Client: My target is a CHRD domain-containing protein from Acetobacter, or possibly one domain of it. Where does my helical minibinder sit on it?

Target: MTFKTTIRNAFLASAVFAASVSIASAADKNEMFMGSFSGEHAATSHPAGMVDATLDSRTHELTYSIQWSGLSGPVNAAHFHGPAAPDQDAGVVAPIDGPYTSPLKGTIKLDSKQVKELEAGKIYVNLHTAEHPNGEARAQLVKN

Starting binder: MLLSEEKLEEMARLAFEKMVEKGFPSLKIMEFLKEKGLTEEEVKEVLRAIRENWTEMREEYQQ

Computed backbone of the complex, before any changes:
């Protein structure tokens, strides 16, 4: 009768899985955010793209990677904005430095109020072009 | 890798289509993938795949 061997292997598989989950939980000190670009300010282009951002909860540094396509022309400025709900505009939190080639990577530092605003889904990224100096594409950041 | 390579590619292409054709914001993309039966960790895997392959997927899509 070989039941015990089969049951023992199932428990070993479960133990490995549980240990992996525990290790991952203990290592998670960062919060992750994602944004998907949509057109703004009556844009007639078909902008698309995404923002990935990781917040270090100790340092309040937000490290980001931004990719885009389908804008009316080259990006010439980009910003983090907030606090704003998805249907509202807000002032600049931080500029995003160029060169404005996709992918674009960088880091900014947030203060404690801005961290709370980011966690509440009230921070967005926008991209500007010559045809849309007030912004052509917007990505609201939500916790992932 | 949580998903098979074939499943990962399939889900990434479907989500990418929603991004570029429908303009889905972040929350709708994540909800779409969860409705396909993906766990939160699998959703993260799909989104990472799109990010890492954005240029190639965009060029292929526009053909």

Consultant: It lies against several strands and their neighboring loops, around target Met34 and Met50. All structures and changes in binding here are computed, not measured.

Client: Binder Lys44, in helix 3, rests against target Asn144. Is the target predicted to be held more firmly with Lys44→Thr?

Consultant: No, less firmly, and no reliable bound pose emerges. Threonine may be too short to reach Asn144.

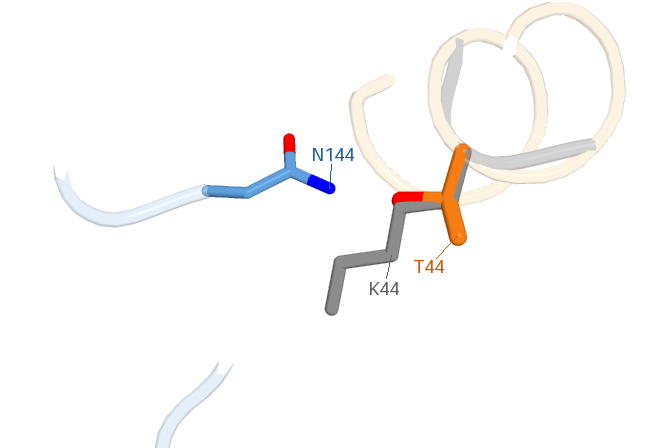
Lys44→Thr on the earlier pose near target Asn144, with the old side chain gray, the new one orange and target residues blue. Throughout, dashed lines are the polar contacts of just the one model drawn; some don't hold up in repeat predictions, and the text doesn't count them.

Client: Consider Leu27→Ile/Arg51→Lys. Leu27 in helix 2 grazes target Val142. Arg51 in helix 3 touches target Met50, forms a salt bridge with Asp52 and has a backbone hydrogen bond to Gln67. Does the pair raise, lower or preserve predicted binding?

Consultant: It lowers it, leaving the pose uncertain. Arg51 has more to lose, but either mutation could be responsible.

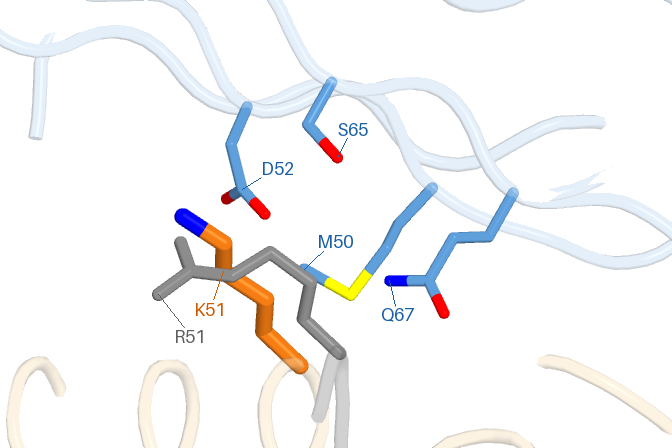
Arg51→Lys with target Met50, Asp52 and Gln67.

Client: Met19, in helix 1, lies against target Met50. Does Met19→Thr weaken or strengthen the modelled grip?

Consultant: It weakens it, and the binder has no clear placement. A short, polar threonine probably cannot replace the contact between two methionines.

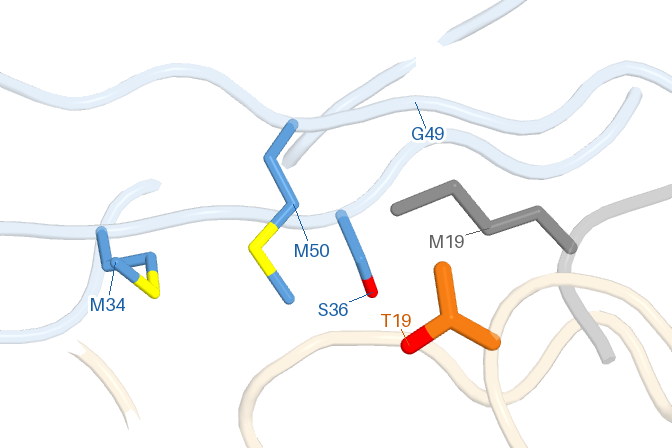
Met19→Thr with target Met34, Ser36 and Met50.

Client: Suppose Met19→Arg goes in at that same contact. Would that be a predicted upgrade?

Consultant: No, a downgrade, with no dependable pose. Arginine has the length, but its charge may not suit this greasy patch.

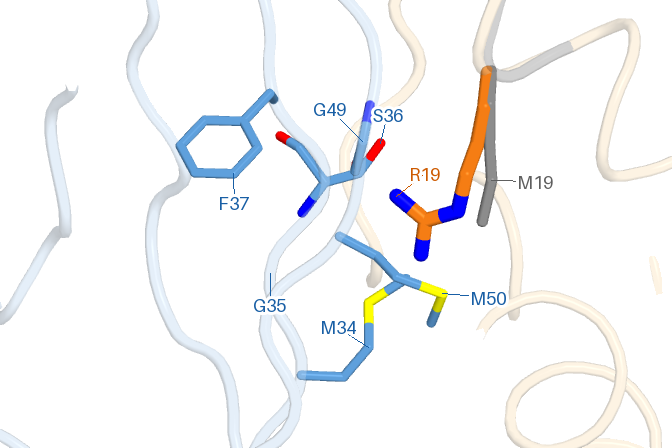
Met19→Arg on the earlier pose, with target Met34, Ser36 and Met50.

Client: Is Met19→Phe, also facing target Met50, expected to bind more firmly than the start?

Consultant: No, less firmly, and its position is unresolved. Being hydrophobic seems insufficient, so methionine's slim, flexible shape may matter.

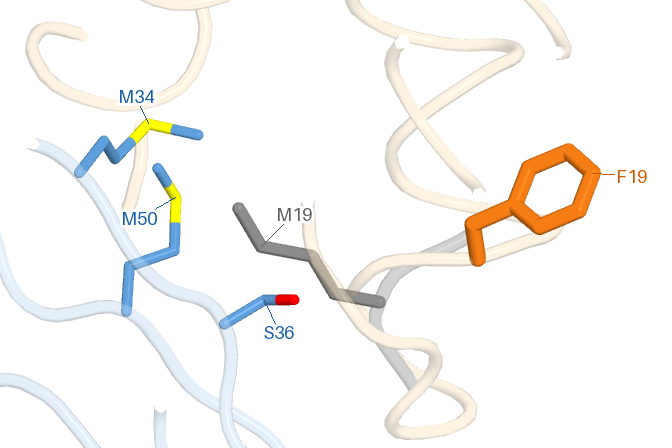
Met19→Phe with target Met34, Ser36 and Met50.

Client: Lys44→Gly removes the side chain that meets target Asn144. What does it do to computed binding?

Consultant: It lowers it, and no trustworthy pose remains. Like threonine, glycine lacks lysine's reach and suits a helix less well, either of which could matter.

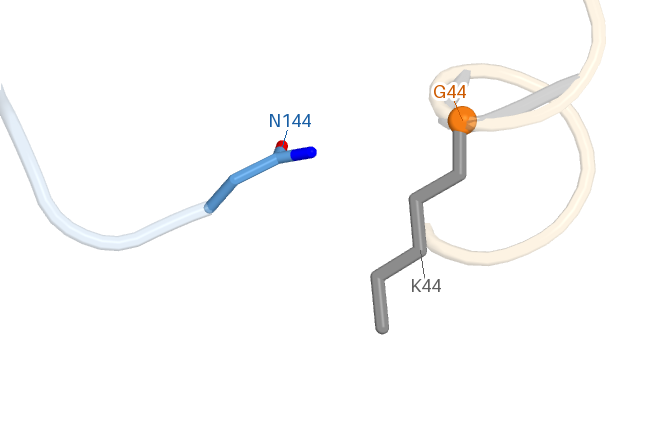
Lys44→Gly on the earlier pose, with target Asn144.

Client: Does Arg51→Lys alone, at the contact with target Met50, Asp52 and Gln67, weaken or strengthen the predicted grip?

Consultant: It weakens it, with the docking left in doubt. Lysine keeps the charge, so arginine's broad, hydrogen-bonding tip probably counts too.

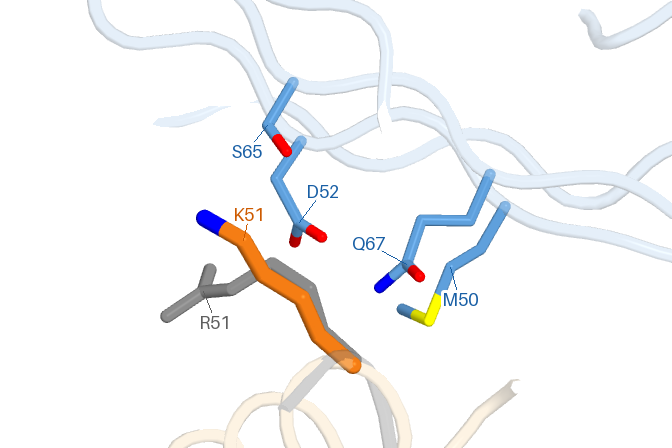
Arg51→Lys on the earlier pose, with target Met50, Asp52 and Gln67.

Client: Val20 in helix 1 touches target Ala48, and Leu47 in helix 3 touches target Met34. Would Val20→Ala/Leu47→Tyr be an upgrade?

Consultant: No, a predicted downgrade, without a settled pose. Alanine may leave a gap, or tyrosine may crowd Met34; the effects cannot be separated.

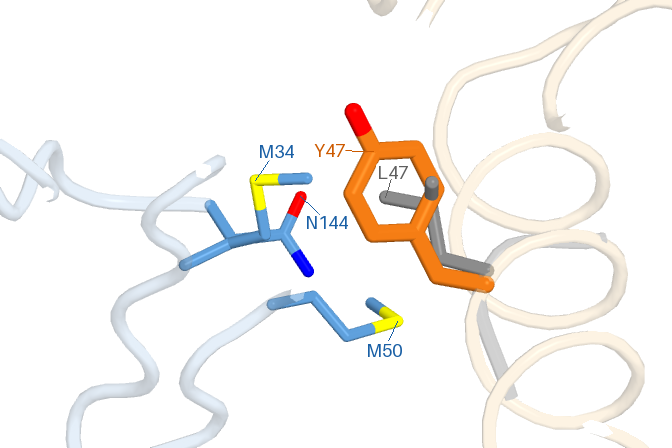
Leu47→Tyr on the earlier pose, with target Met34, Met50 and Asn144.

Client: Arg51→Tyr puts a ring in place of target Asp52's salt-bridge partner. Is modelled binding firmer?

Consultant: No, less firm, and the pose is unreliable. Tyrosine cannot form that bridge, and together with lysine it suggests that both charge and shape matter.

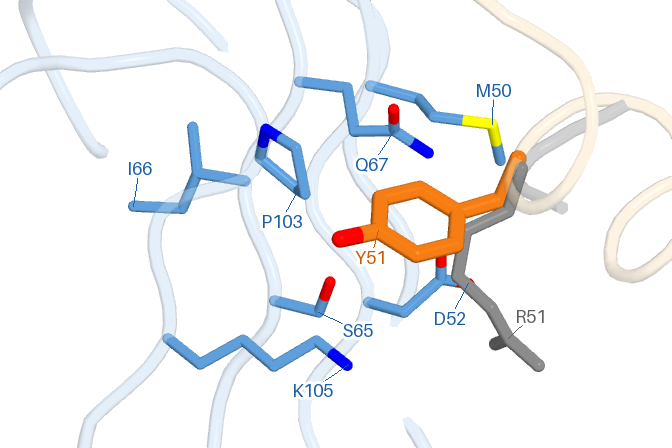
Arg51→Tyr on the earlier pose, with target Met50, Asp52 and Gln67.

Client: Consider Ser26→Ile/Glu56→Ala. Ser26 in helix 2 hydrogen-bonds to the target backbone at Met34, Gly35, Ser36 and Gln140, and touches Val142. Glu56 in helix 3 has no steady contact. What happens to predicted binding?

Consultant: It rises, making this the best design so far. Ile26 gives up those hydrogen bonds and nestles against target Met34, Gly35, Ser36 and Val142, while Ala56 grazes target Ile7. Nonpolar packing plausibly outweighs the lost bonds, though neither mutation is isolated.

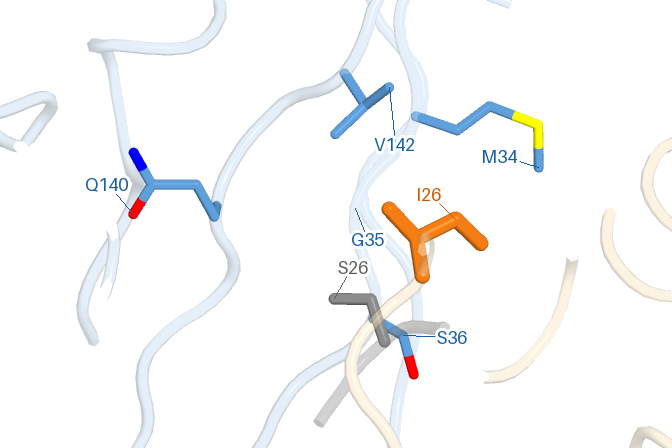
Ser26→Ile with target Met34, Gly35, Ser36 and Val142.

Client: In that design, Glu5 in helix 1 touches target Leu12, and Ile26 covers the patch just described. Does Glu5→Arg/Ile26→Lys weaken or strengthen the computed grip?

Consultant: It weakens it greatly, leaving no credible pose. Burying lysine by target Met34 and Val142 is probably costly, and the charge reversal may contribute.

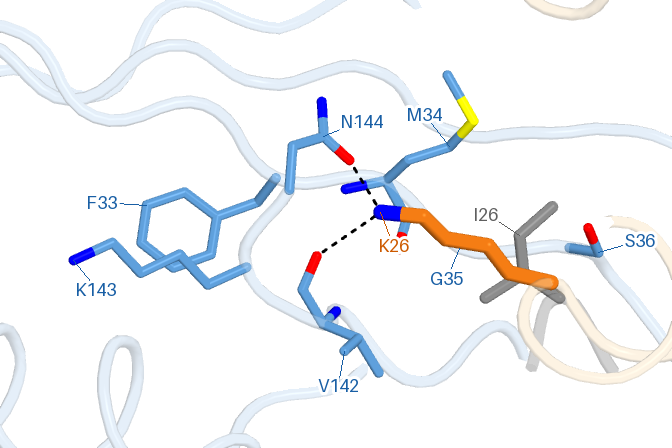
Ile26→Lys with target Met34, Ser36 and Val142.

Client: Ile26→Ser/Glu60→Tyr returns serine to that patch and replaces a helix 3 glutamate touching target Ile7. Is that an upgrade?

Consultant: No, a predicted downgrade. Ser26 regains its hydrogen bonds, and Tyr60 meets target Thr2, Phe3 and Thr6, bonding to Phe3's backbone. Binder Glu9 gains a salt bridge to target Arg8 and Met30 reaches target Met34, while Leu27 leaves target Val142. Losing despite these gains suggests, without proving, that Ile26 matters.

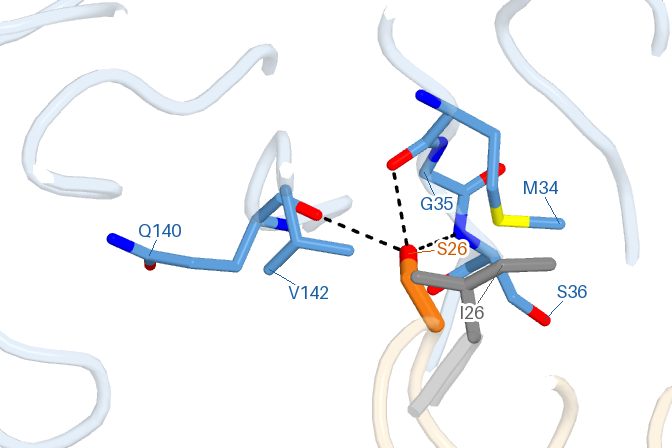
Ile26→Ser with target Met34, Gly35, Ser36 and Gln140.

Client: Met1, in the binder's opening loop, has no steady contact, while Met19 meets target Met50. Is Met1→Glu/Met19→Val expected to hold more firmly than the best design so far?

Consultant: No, far less firmly, with no convincing placement. That fits the other losses at position 19, although the glutamate may share the blame.

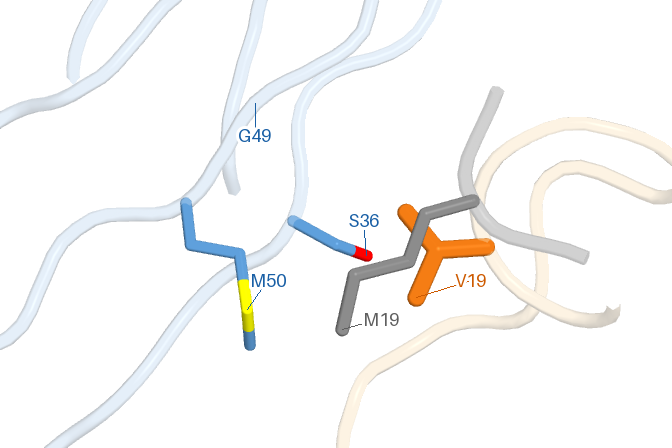
Met19→Val with target Ser36, Gly49 and Met50.

Client: Leu8 in helix 1 brushes target Phe11. Does Leu8→Arg raise, lower or preserve predicted binding?

Consultant: It roughly preserves it and is not carried forward. Arg8 skims target Phe17 and Ala18. The pose shifts, parting binder Asn53 from target Phe11 and binder Arg58 from target Ser69. Position 8 may be tolerant because its contacts are so light.

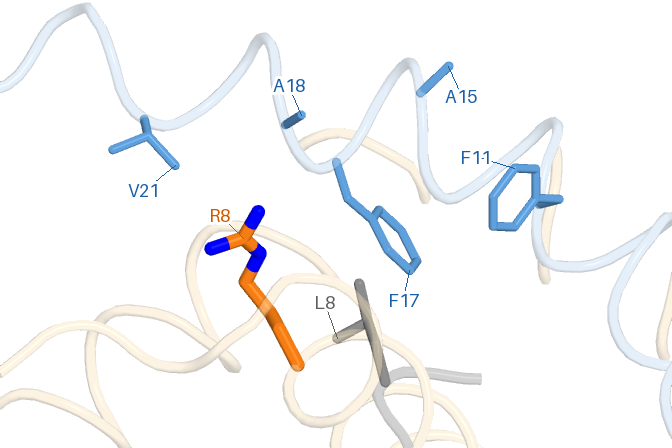
Leu8→Arg with target Phe11, Phe17 and Ala18.

Client: Does Met1→Ser, at that unengaged first residue, weaken or strengthen the modelled grip?

Consultant: It strengthens it, so this becomes the best design so far. Ser1 touches target Ala15, and Glu9 forms a salt bridge with target Arg8. A smaller residue may let this end settle against the target's N-terminal helix.

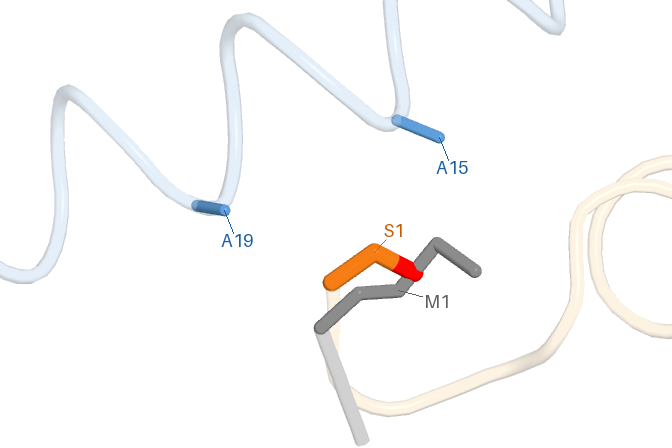
Met1→Ser with target Ala15 and Ala19.

Client: Suppose Glu45→Val is added in helix 3, where the glutamate just reaches target Ala18. Is that a predicted upgrade?

Consultant: Yes, and it is kept. Val45 presses on target Phe11, whose ring probably prefers a nonpolar neighbor. The pose shifts, bringing binder Arg13 and Phe16 onto target Phe3, and Ile50 onto target Met34. Binder Glu5, Met19 and Met30 lose target Leu12, Met50 and Asn144, respectively.

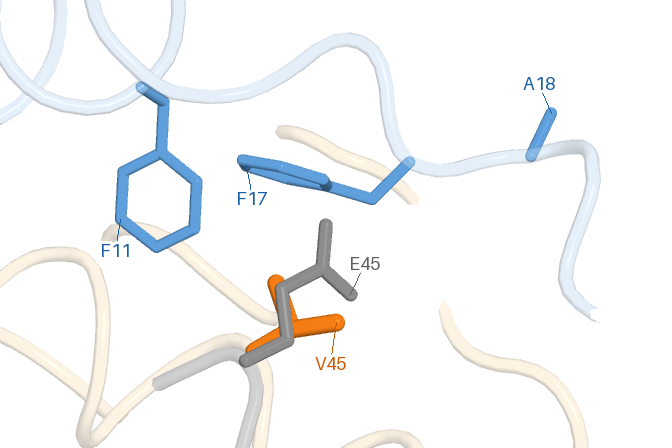
Glu45→Val with target Phe11, Phe17 and Ala18.

Client: Ala12 in helix 1 also lies against target Phe11. Is the target predicted to be bound more firmly with Ala12→Gly?

Consultant: No, far less firmly, and the pose becomes uncertain. Glycine removes the methyl group that meets the ring and may also loosen the helix.

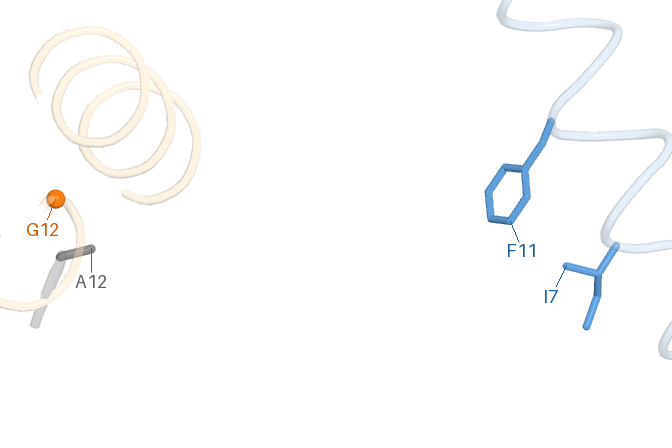
Ala12→Gly with target Ile7 and Phe11.

Client: Which variant ranks highest overall?

Consultant: Met1→Ser/Ser26→Ile/Glu45→Val/Glu56→Ala. It is predicted to bind far better than the start, with a confidently modelled interface.

Final binder: SLLSEEKLEEMARLAFEKMVEKGFPILKIMEFLKEKGLTEEEVKVVLRAIRENWTAMREEYQQ

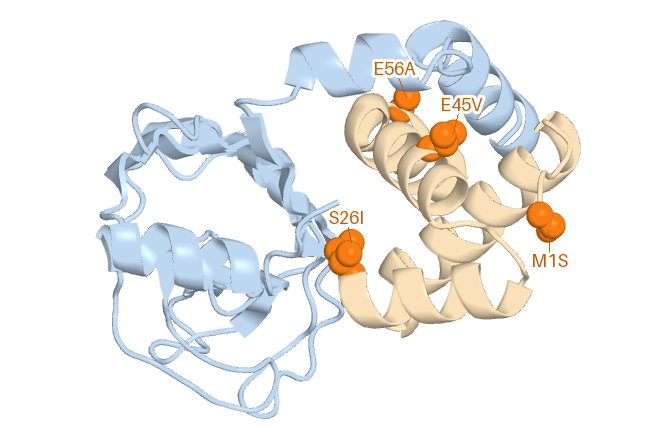
The whole final complex, with the target pale blue, the binder pale orange and side chains that differ from the start as orange spheres.

Client: What does this target want from a binder?

Consultant: The predictions favor covering two surfaces. On the strands, they favor a nonpolar side chain like binder Ile26 against target Met34 and Val142, though that evidence comes from paired mutations. They also favor arginine at binder position 51 for target Asp52, and a flexible methionine at 19, which ends up against target Ser36. Binder Val20 and Leu47 add hydrophobic packing, while Gly23 and Phe24 make backbone hydrogen bonds to target Ser38 and Ser36.

On the target's N-terminal helix, they favor compact nonpolar residues, binder Ala12 and Val45, around target Phe11, with a small serine at binder position 1. Binder Glu9 pairs with target Arg8, and Phe16 covers target Phe3.

They argue against charge at binder positions 19 and probably 26, against shortening Lys44, against glycine at 12, and against treating lysine as a substitute for Arg51.